The target is an acylphosphatase from the Dothideomycetes fungi, or possibly one domain of that protein. Its binding site centres on a loop, flanked by strand residues and the start of a helix.

Target sequence: MKRIFSTTAKMSTKRISYTVKGEVQGVNFRSFTQKQARSIGVTGFVTNASDGSVQGEAQGSDDAIKQFVQHLNKGPPAASVSSVKHDDISTKSGESSFNVP

Starting design, a helical minibinder of 81 residues: SDEDDARRARVIRRLLRLLGRLRRRLERIGGPPELLELIRKYERLFESGRLPDAPPGQSPIQQAFDVVDAFAEAVDRAAAQ

Co-folded model of the target and the binder:
């Protein structure tokens, strides 16, 4: 069974770009995102953008990315998330961390 | 312009709401007085309609939100003690 899942590993790994809009800056959104990503095995990064949004990239299994997006939609307690947009992008090799650059 | 002034005023009101939440939380937990004084200093700055100086390549609005993010992290750390 595990070998079957191993032969489909490339189909279960995906990377997204994402944009979180709302009242999302000044509420420790980046630290929240990093903590959630690390707990579910998602690599990537998160930044504050000049338009007031929170943006970044995330990579992991299909299930991990689904959970990650759920965390973004909720946000930390002080946040008010109005939308989360994300798009599939090419995966990266050798990424082992989730950073706040 | 009148639109830029209105946007700036909305941003300042939001920054003050965020700082007020952090100050009240810090007071409730009995947090470090130095952190409380810094939060109050920025409250006074924003109440006067001013924003902090920013490094090159960064707007004062961006700097203000980065400062409030740093306060939020510091208050979280104080609450965990």
């Amino acid at each position: 069974m595990k070998r079957i899942f191993s032969t489909t590993a490339k189909m279960s790994t995906k990377r997204i770009s994402y944009t979180v809009k709302g009242e999302v800056q000044g509420v420790n959104f980046r630290s929240f995102t990093q903590k959630q990503a690390r707990s579910i095995g998602v690599t990537g990064f998160v930044t504050n953008a000049s338009d007031g949004s929170v943006q970044g990239e995330a990579q992991g299994s299909d299930d991990a990315i689904k959970q990650f997006v759920q965390h973004l939609n909720k946000g930390p307690p002080a946040a008010s998330v109005s939308s989360v947009k994300h798009d599939d992008i090419s995966t990266k090799s050798g990424e082992s961390s989730f950073n706040v650059p | 312009s009148d639109e830029d002034d209105a946007r700036r005023a909305r941003v300042i009101r939001r920054l003050l709401r965020l700082l007020g939440r952090l100050r009240r939380r810090l007071e409730r937990i009995g947090g470090p007085p130095e952190l409380l004084e810094l939060i109050r200093k920025y409250e006074r700055l924003f109440e006067s309609g001013r924003l902090p100086d920013a490094p090159p390549g960064q707007s004062p609005i961006q700097q203000a939100f980065d400062v409030v993010d740093a306060f939020a992290e510091a208050v979280d750390r104080a609450a965990a003690q």

The target loop runs from Val24 through Gln25, Gly26 and Val27 to Asn28, with acidic Glu23 on the strand before it and basic Arg30 on the helix after it. The binder meets this site with its first and third helices. Every structure here, like every gain or loss, is a computational estimate rather than a measurement. Each trial mutates the working design, meaning the best binder so far.

What happens in trial 1, on mutating glutamine 62 to tryptophan in the binder's third helix?

Prediction: The mutation is predicted to be deleterious. Gln62 only grazes the target's Ser50, and the variant has no reliable modelled placement. So little contact is at stake that the old interactions do not explain the loss, though the bulky ring may be hard to accommodate.

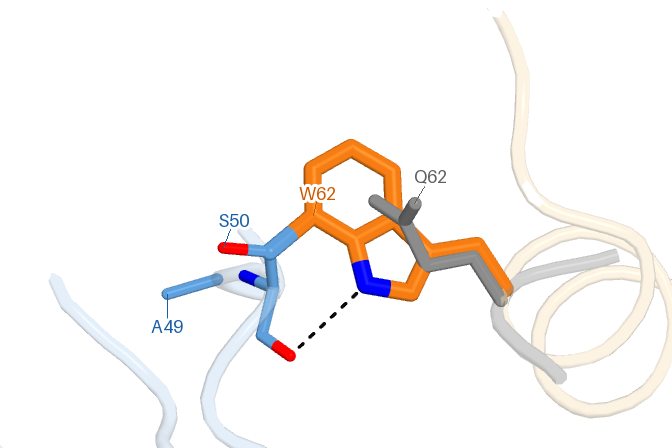
Glutamine 62 to tryptophan near target Ala49 and Ser50, with the old side chain gray, the new one orange and target residues blue. The close-ups each come from a single predicted structure, whose polar contacts are dashed; a bond that most other predictions lack is treated as absent in the text.

How does the binder fare in trial 2, with alanine 72 to glutamate and aspartate 76 to histidine, both in the third helix?

Prediction: Predicted affinity falls. Ala72 rests against the target's Asn28, and Asp76 hydrogen bonds to the same residue. The new contacts are uncertain. Either mutation could disturb the fit around Asn28, and their effects cannot be separated.

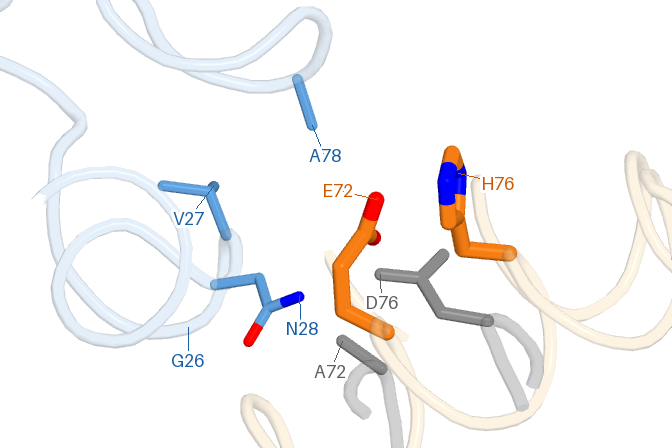
Alanine 72 to glutamate and aspartate 76 to histidine, beside target Gly26, Val27, Asn28 and Ala78.

What follows in trial 3 from arginine 14 to lysine in the first helix and aspartate 69 to proline in the third?

Prediction: There is a large predicted loss, with no dependable bound structure. Arg14 forms a salt bridge with the target's Glu23. Asp69 hydrogen bonds to the target backbone at Gly26, Val27 and Asn28, and also to Asn48, while pairing with Arg30. Proline offers none of this chemistry and tends to distort helices, making it a likely cause, although the shorter lysine may contribute.

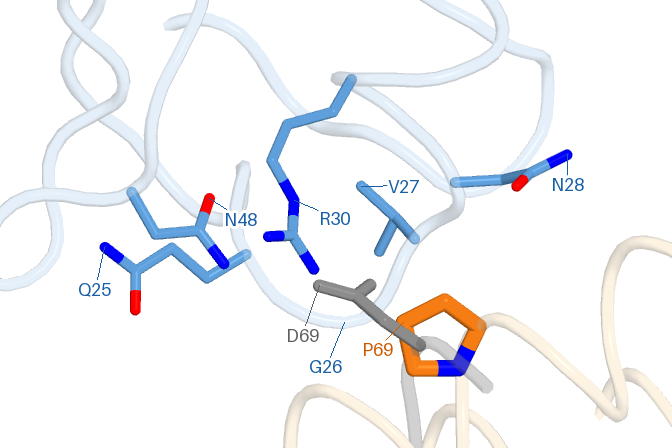
Aspartate 69 to proline, with target Gln25 to Asn28, Arg30 and Asn48.

Trial 4 changes only arginine 14 to glutamate. What does reversing this charge do?

Prediction: The variant is expected to be a much weaker binder. Besides its salt bridge, Arg14 lies against the target's Glu23 and hydrogen bonds to its backbone. Glu14 cannot be placed with confidence, but it would plausibly turn attraction into repulsion.

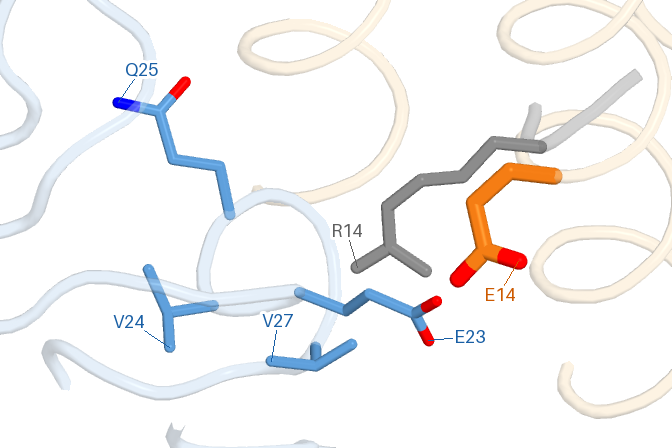
Arginine 14 to glutamate, near target Glu23, Val24, Gln25 and Val27.

What about trial 5, pairing leucine 18 to glutamine in the first helix with phenylalanine 65 to aspartate in the third?

Prediction: Predicted affinity falls sharply. Leu18 sits against the target's Gly26 and Phe65 against its Gln25, whereas the variant finds no convincing fit. Polar replacements probably remove useful hydrophobic cover from the loop, though the share of each is unknown.

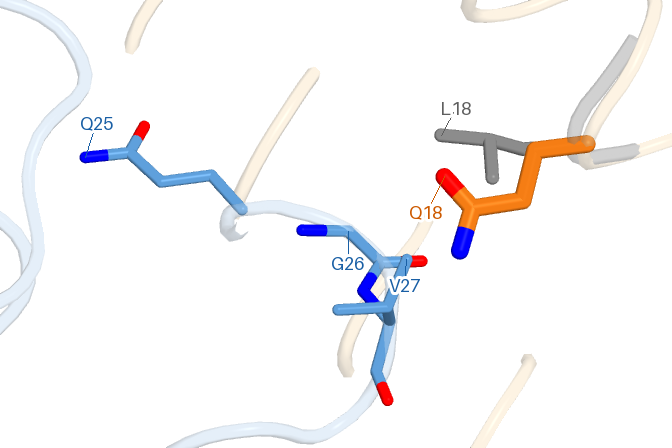
Leucine 18 to glutamine, overlaid on the earlier design's pose beside target Gln25, Gly26 and Val27.

In trial 6, what is the effect of aspartate 69 to tyrosine alone?

Prediction: It is predicted to be strongly deleterious. The compact carboxylate of Asp69 can accept hydrogen bonds from the target loop's backbone while balancing the charge of target Arg30. Tyrosine is neutral and much larger, which may be why no clear binding arrangement emerges.

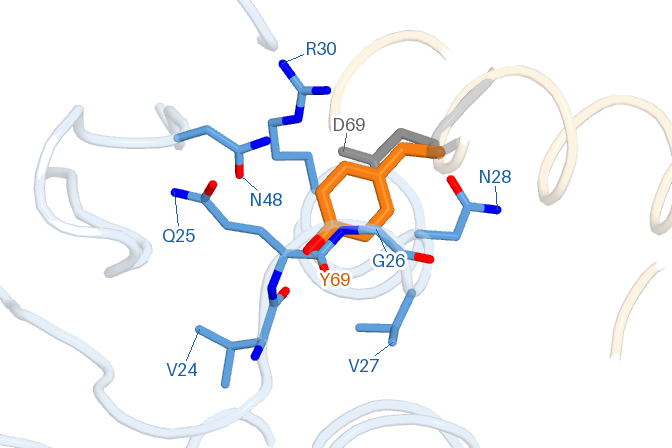
Aspartate 69 to tyrosine, superimposed on the earlier pose with target Val24 to Asn28, Arg30 and Asn48.

Trial 7 combines arginine 21 to phenylalanine, in the first helix, with aspartate 69 to tyrosine. How does this pair do?

Prediction: The predicted loss is again large. Arg21 has only marginal contact with the target's Ala78, and neither new ring can be reliably positioned. Replacing Asp69 is enough to account for the result, and Phe21 does not rescue it. The starting sequence remains the working design.

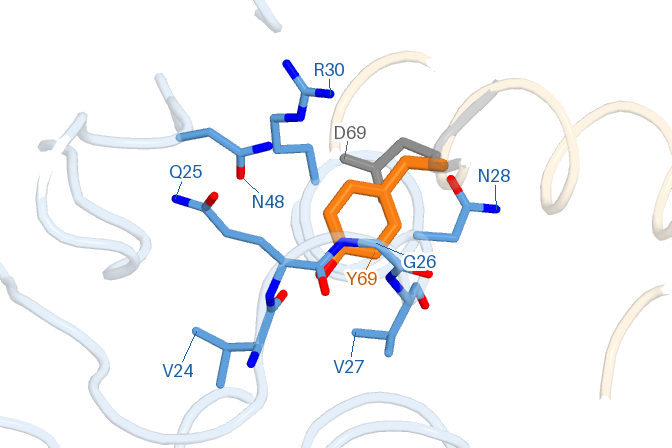
Aspartate 69 to tyrosine in this variant, laid onto the earlier pose near target Val24 to Asn28, Arg30 and Asn48.

What comes of trial 8, with aspartate 53 to glutamate in a binder loop and alanine 72 to histidine in the third helix?

Prediction: Predicted affinity rises. Ala72 touches the target's Asn28, while the larger His72 lies against both Val27 and Asn28. Position 53 makes no lasting target contact in either form. Broader coverage by the histidine ring is the likelier explanation, but it is not tested separately. Both mutations enter the working design.

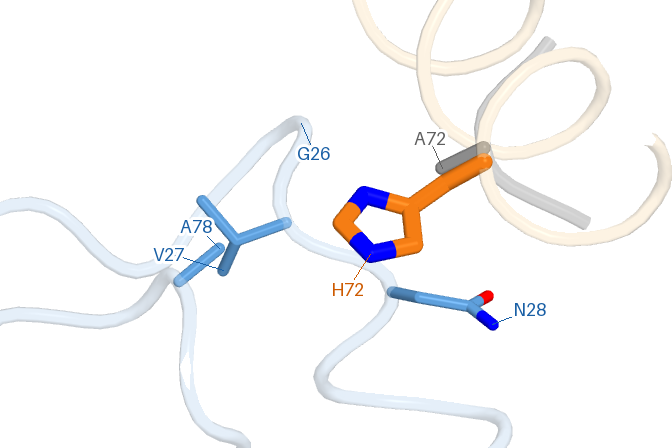
Alanine 72 to histidine, beside target Gly26, Val27, Asn28 and Ala78.

Trial 9 brings arginine 17 to tyrosine in the first helix, with isoleucine 61 to glutamate and valine 68 to serine in the third. What is their combined effect?

Prediction: There is a large predicted gain. Ser68 keeps valine's contact with the target's Gly26 and adds a hydrogen bond to its backbone. Tyr17 gives up arginine's salt bridge and merely brushes target Glu23, while position 61 has no steady contact before or after.

Binder neighbours adjust too: His72 gains a hydrogen bond to the Gly26 backbone and stops leaning on Asn28, which Asp69 now presses against. Glycine leaves its backbone accessible, so a small polar partner may suit it, though no single mutation can be credited. All three are carried forward.

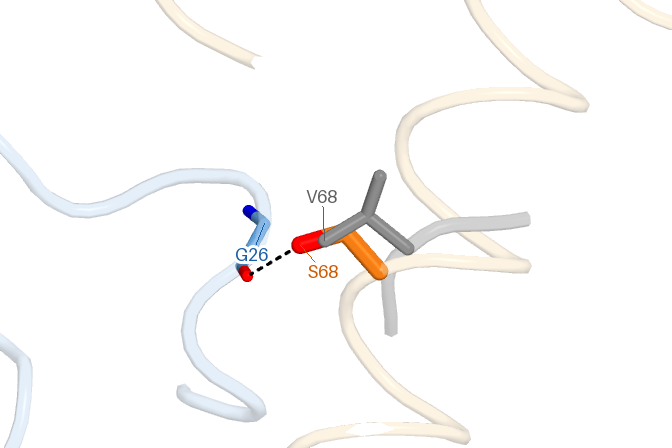
Valine 68 to serine, next to target Gly26.

How does trial 10 turn out, with phenylalanine 65 to asparagine, serine 68 to valine and arginine 77 to alanine along the third helix?

Prediction: A much weaker binder is expected, and its placement is unresolved. In the working design, Phe65 covers the target's Gln25 and Gly26, Ser68 bonds to Gly26, and Arg77 has no persistent contact. Losing the aromatic ring, the hydroxyl or both probably underlies the decline.

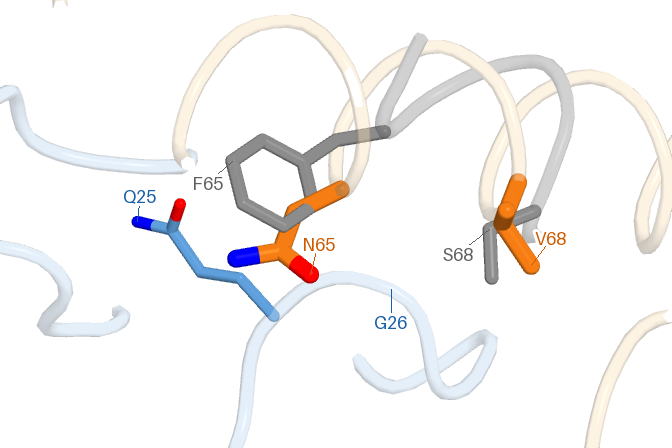
Phenylalanine 65 to asparagine and serine 68 to valine, with target Gln25 and Gly26.

What if trial 11 returns serine 68 to valine and histidine 72 to alanine?

Prediction: Predicted affinity falls steeply. Val68 still touches the target's Gly26 and Ala72 its Val27, but the hydrogen bonds from these positions to the Gly26 backbone disappear. Since the other adopted mutations remain, Ser68 and His72 matter at least as a pair, apparently because nonpolar contact alone cannot replace their bonds.

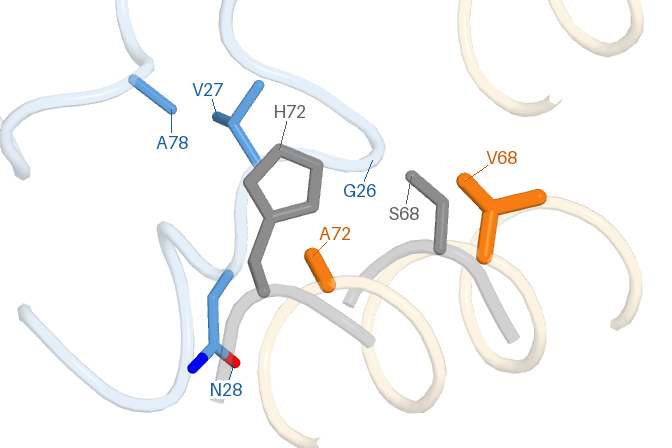
Histidine 72 to alanine and serine 68 to valine, near target Gly26, Val27, Asn28 and Ala78.

What does aspartate 69 to threonine do in trial 12?

Prediction: It brings a large predicted loss. Asp69 still grips the target backbone from Gly26 to Asn28 and pairs with Arg30, whereas Thr69 yields no trustworthy complex. Threonine can hydrogen bond, but its branched, uncharged side chain seems a poor substitute for a carboxylate.

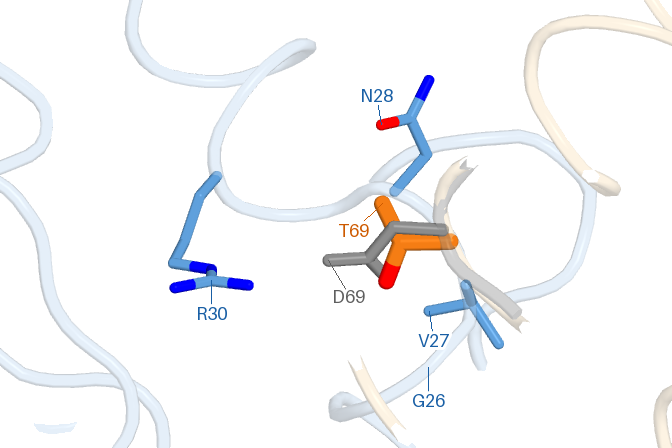
Aspartate 69 to threonine, overlaid on the earlier pose with target Gly26, Val27, Asn28 and Arg30.

And aspartate 69 to histidine, in trial 13?

Prediction: This is predicted to be strongly deleterious, leaving the binding mode uncertain. Histidine has polar nitrogens, but no negative charge for the target's Arg30, and its ring probably cannot reproduce aspartate's bonds to the loop.

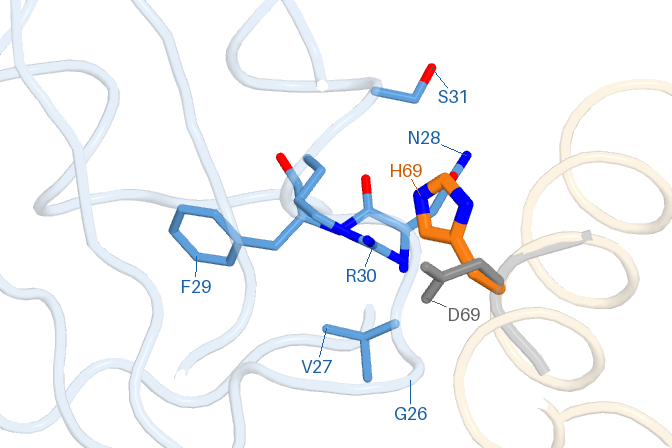
Aspartate 69 to histidine, set on the earlier pose beside target Gly26 through Ser31.

Trial 14 joins phenylalanine 65 to glutamine, aspartate 69 to tyrosine and glutamate 73 to tyrosine, all in the third helix. What results?

Prediction: Predicted affinity falls far below that of the working design. Glu73 hydrogen bonds to the target's Asn28 and forms a salt bridge with its Lys35. The variant, which has no well-defined fit, removes that charge along with the Phe65 ring and the Asp69 carboxylate. Tyr69 was damaging alone, so little can be inferred about the other mutations.

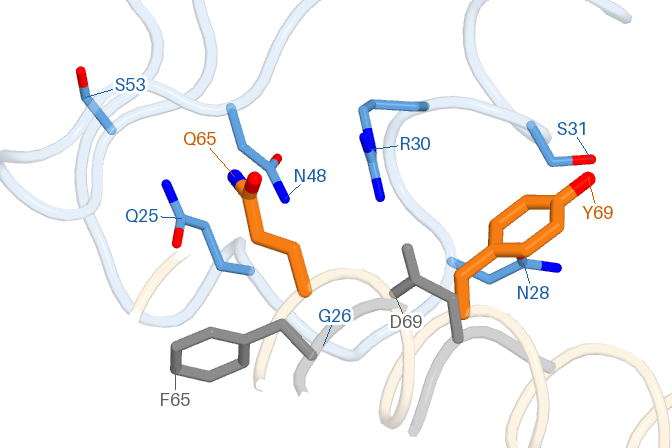
Aspartate 69 to tyrosine and phenylalanine 65 to glutamine, laid onto the earlier pose near target Gln25, Gly26, Asn28 and Arg30.

Where does aspartate 69 to serine lead in trial 15?

Prediction: It leads to a large predicted loss, without a credible bound arrangement. Serine is small, so crowding cannot explain every result at this position. The common thread appears to be the missing carboxylate, which engages the target's loop backbone and Arg30 together.

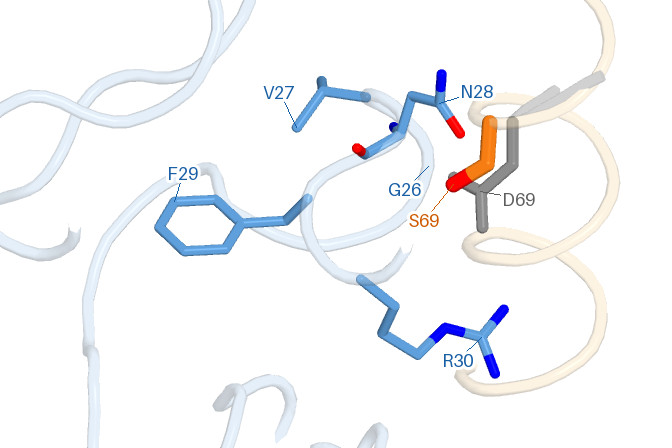
Aspartate 69 to serine, superimposed on the earlier pose with target Gly26 through Arg30.

What happens in trial 16, on mutating leucine 38 to arginine in the second helix?

Prediction: The mutation is predicted to be beneficial. Neither Leu38 nor Arg38 keeps a steady contact with the target, so the contacts do not explain the gain. Arg38 joins the working design.

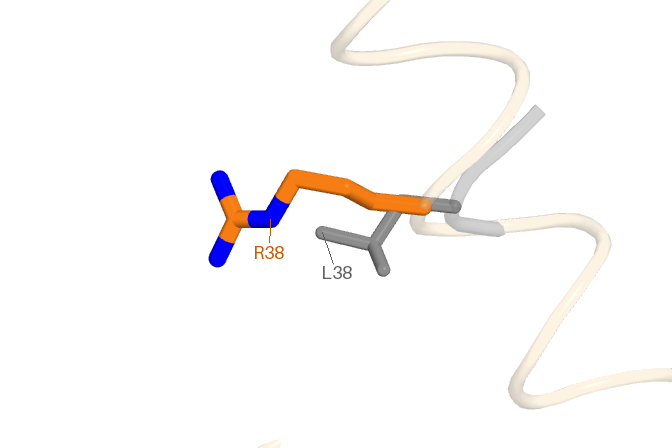
Leucine 38 to arginine, with no target residue close enough to be drawn.

The best design overall carries Tyr17, Arg38, Glu53, Glu61, Ser68 and His72. It has a confidently modelled interface and is expected to be a much stronger binder than the start.

Final sequence: SDEDDARRARVIRRLLYLLGRLRRRLERIGGPPELLERIRKYERLFESGRLPEAPPGQSPEQQAFDVSDAFHEAVDRAAAQ

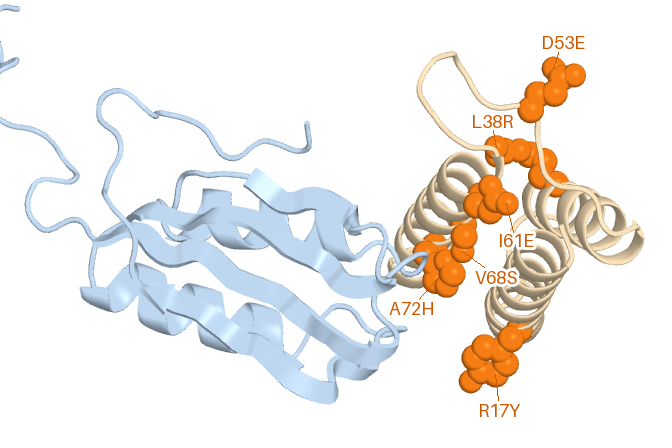
The whole final complex, with the target pale blue, the binder pale orange and side chains that differ from the start as orange spheres.

Against this target, the predictions favor a binder that hydrogen bonds to the loop backbone around Gly26. The clearest preference is for aspartate at binder position 69, where tyrosine, threonine, histidine and serine each bring a large predicted loss. Beside it, they favor a small hydroxyl at 68 together with histidine at 72, rather than valine and alanine.

Around that centre, the favored design matches the target's charges, with Arg14 facing target Glu23, Asp66 facing Arg30 and Glu73 facing Lys35, although only Arg14 is tested alone. It also keeps hydrophobic Leu18 and Phe65 against the loop, a preference inferred from combined mutations. The predictions argue against an acid at 14, tryptophan at 62, glutamate at 72 paired with histidine at 76, polar replacements at 18 and 65, and above all giving up the carboxylate at 69.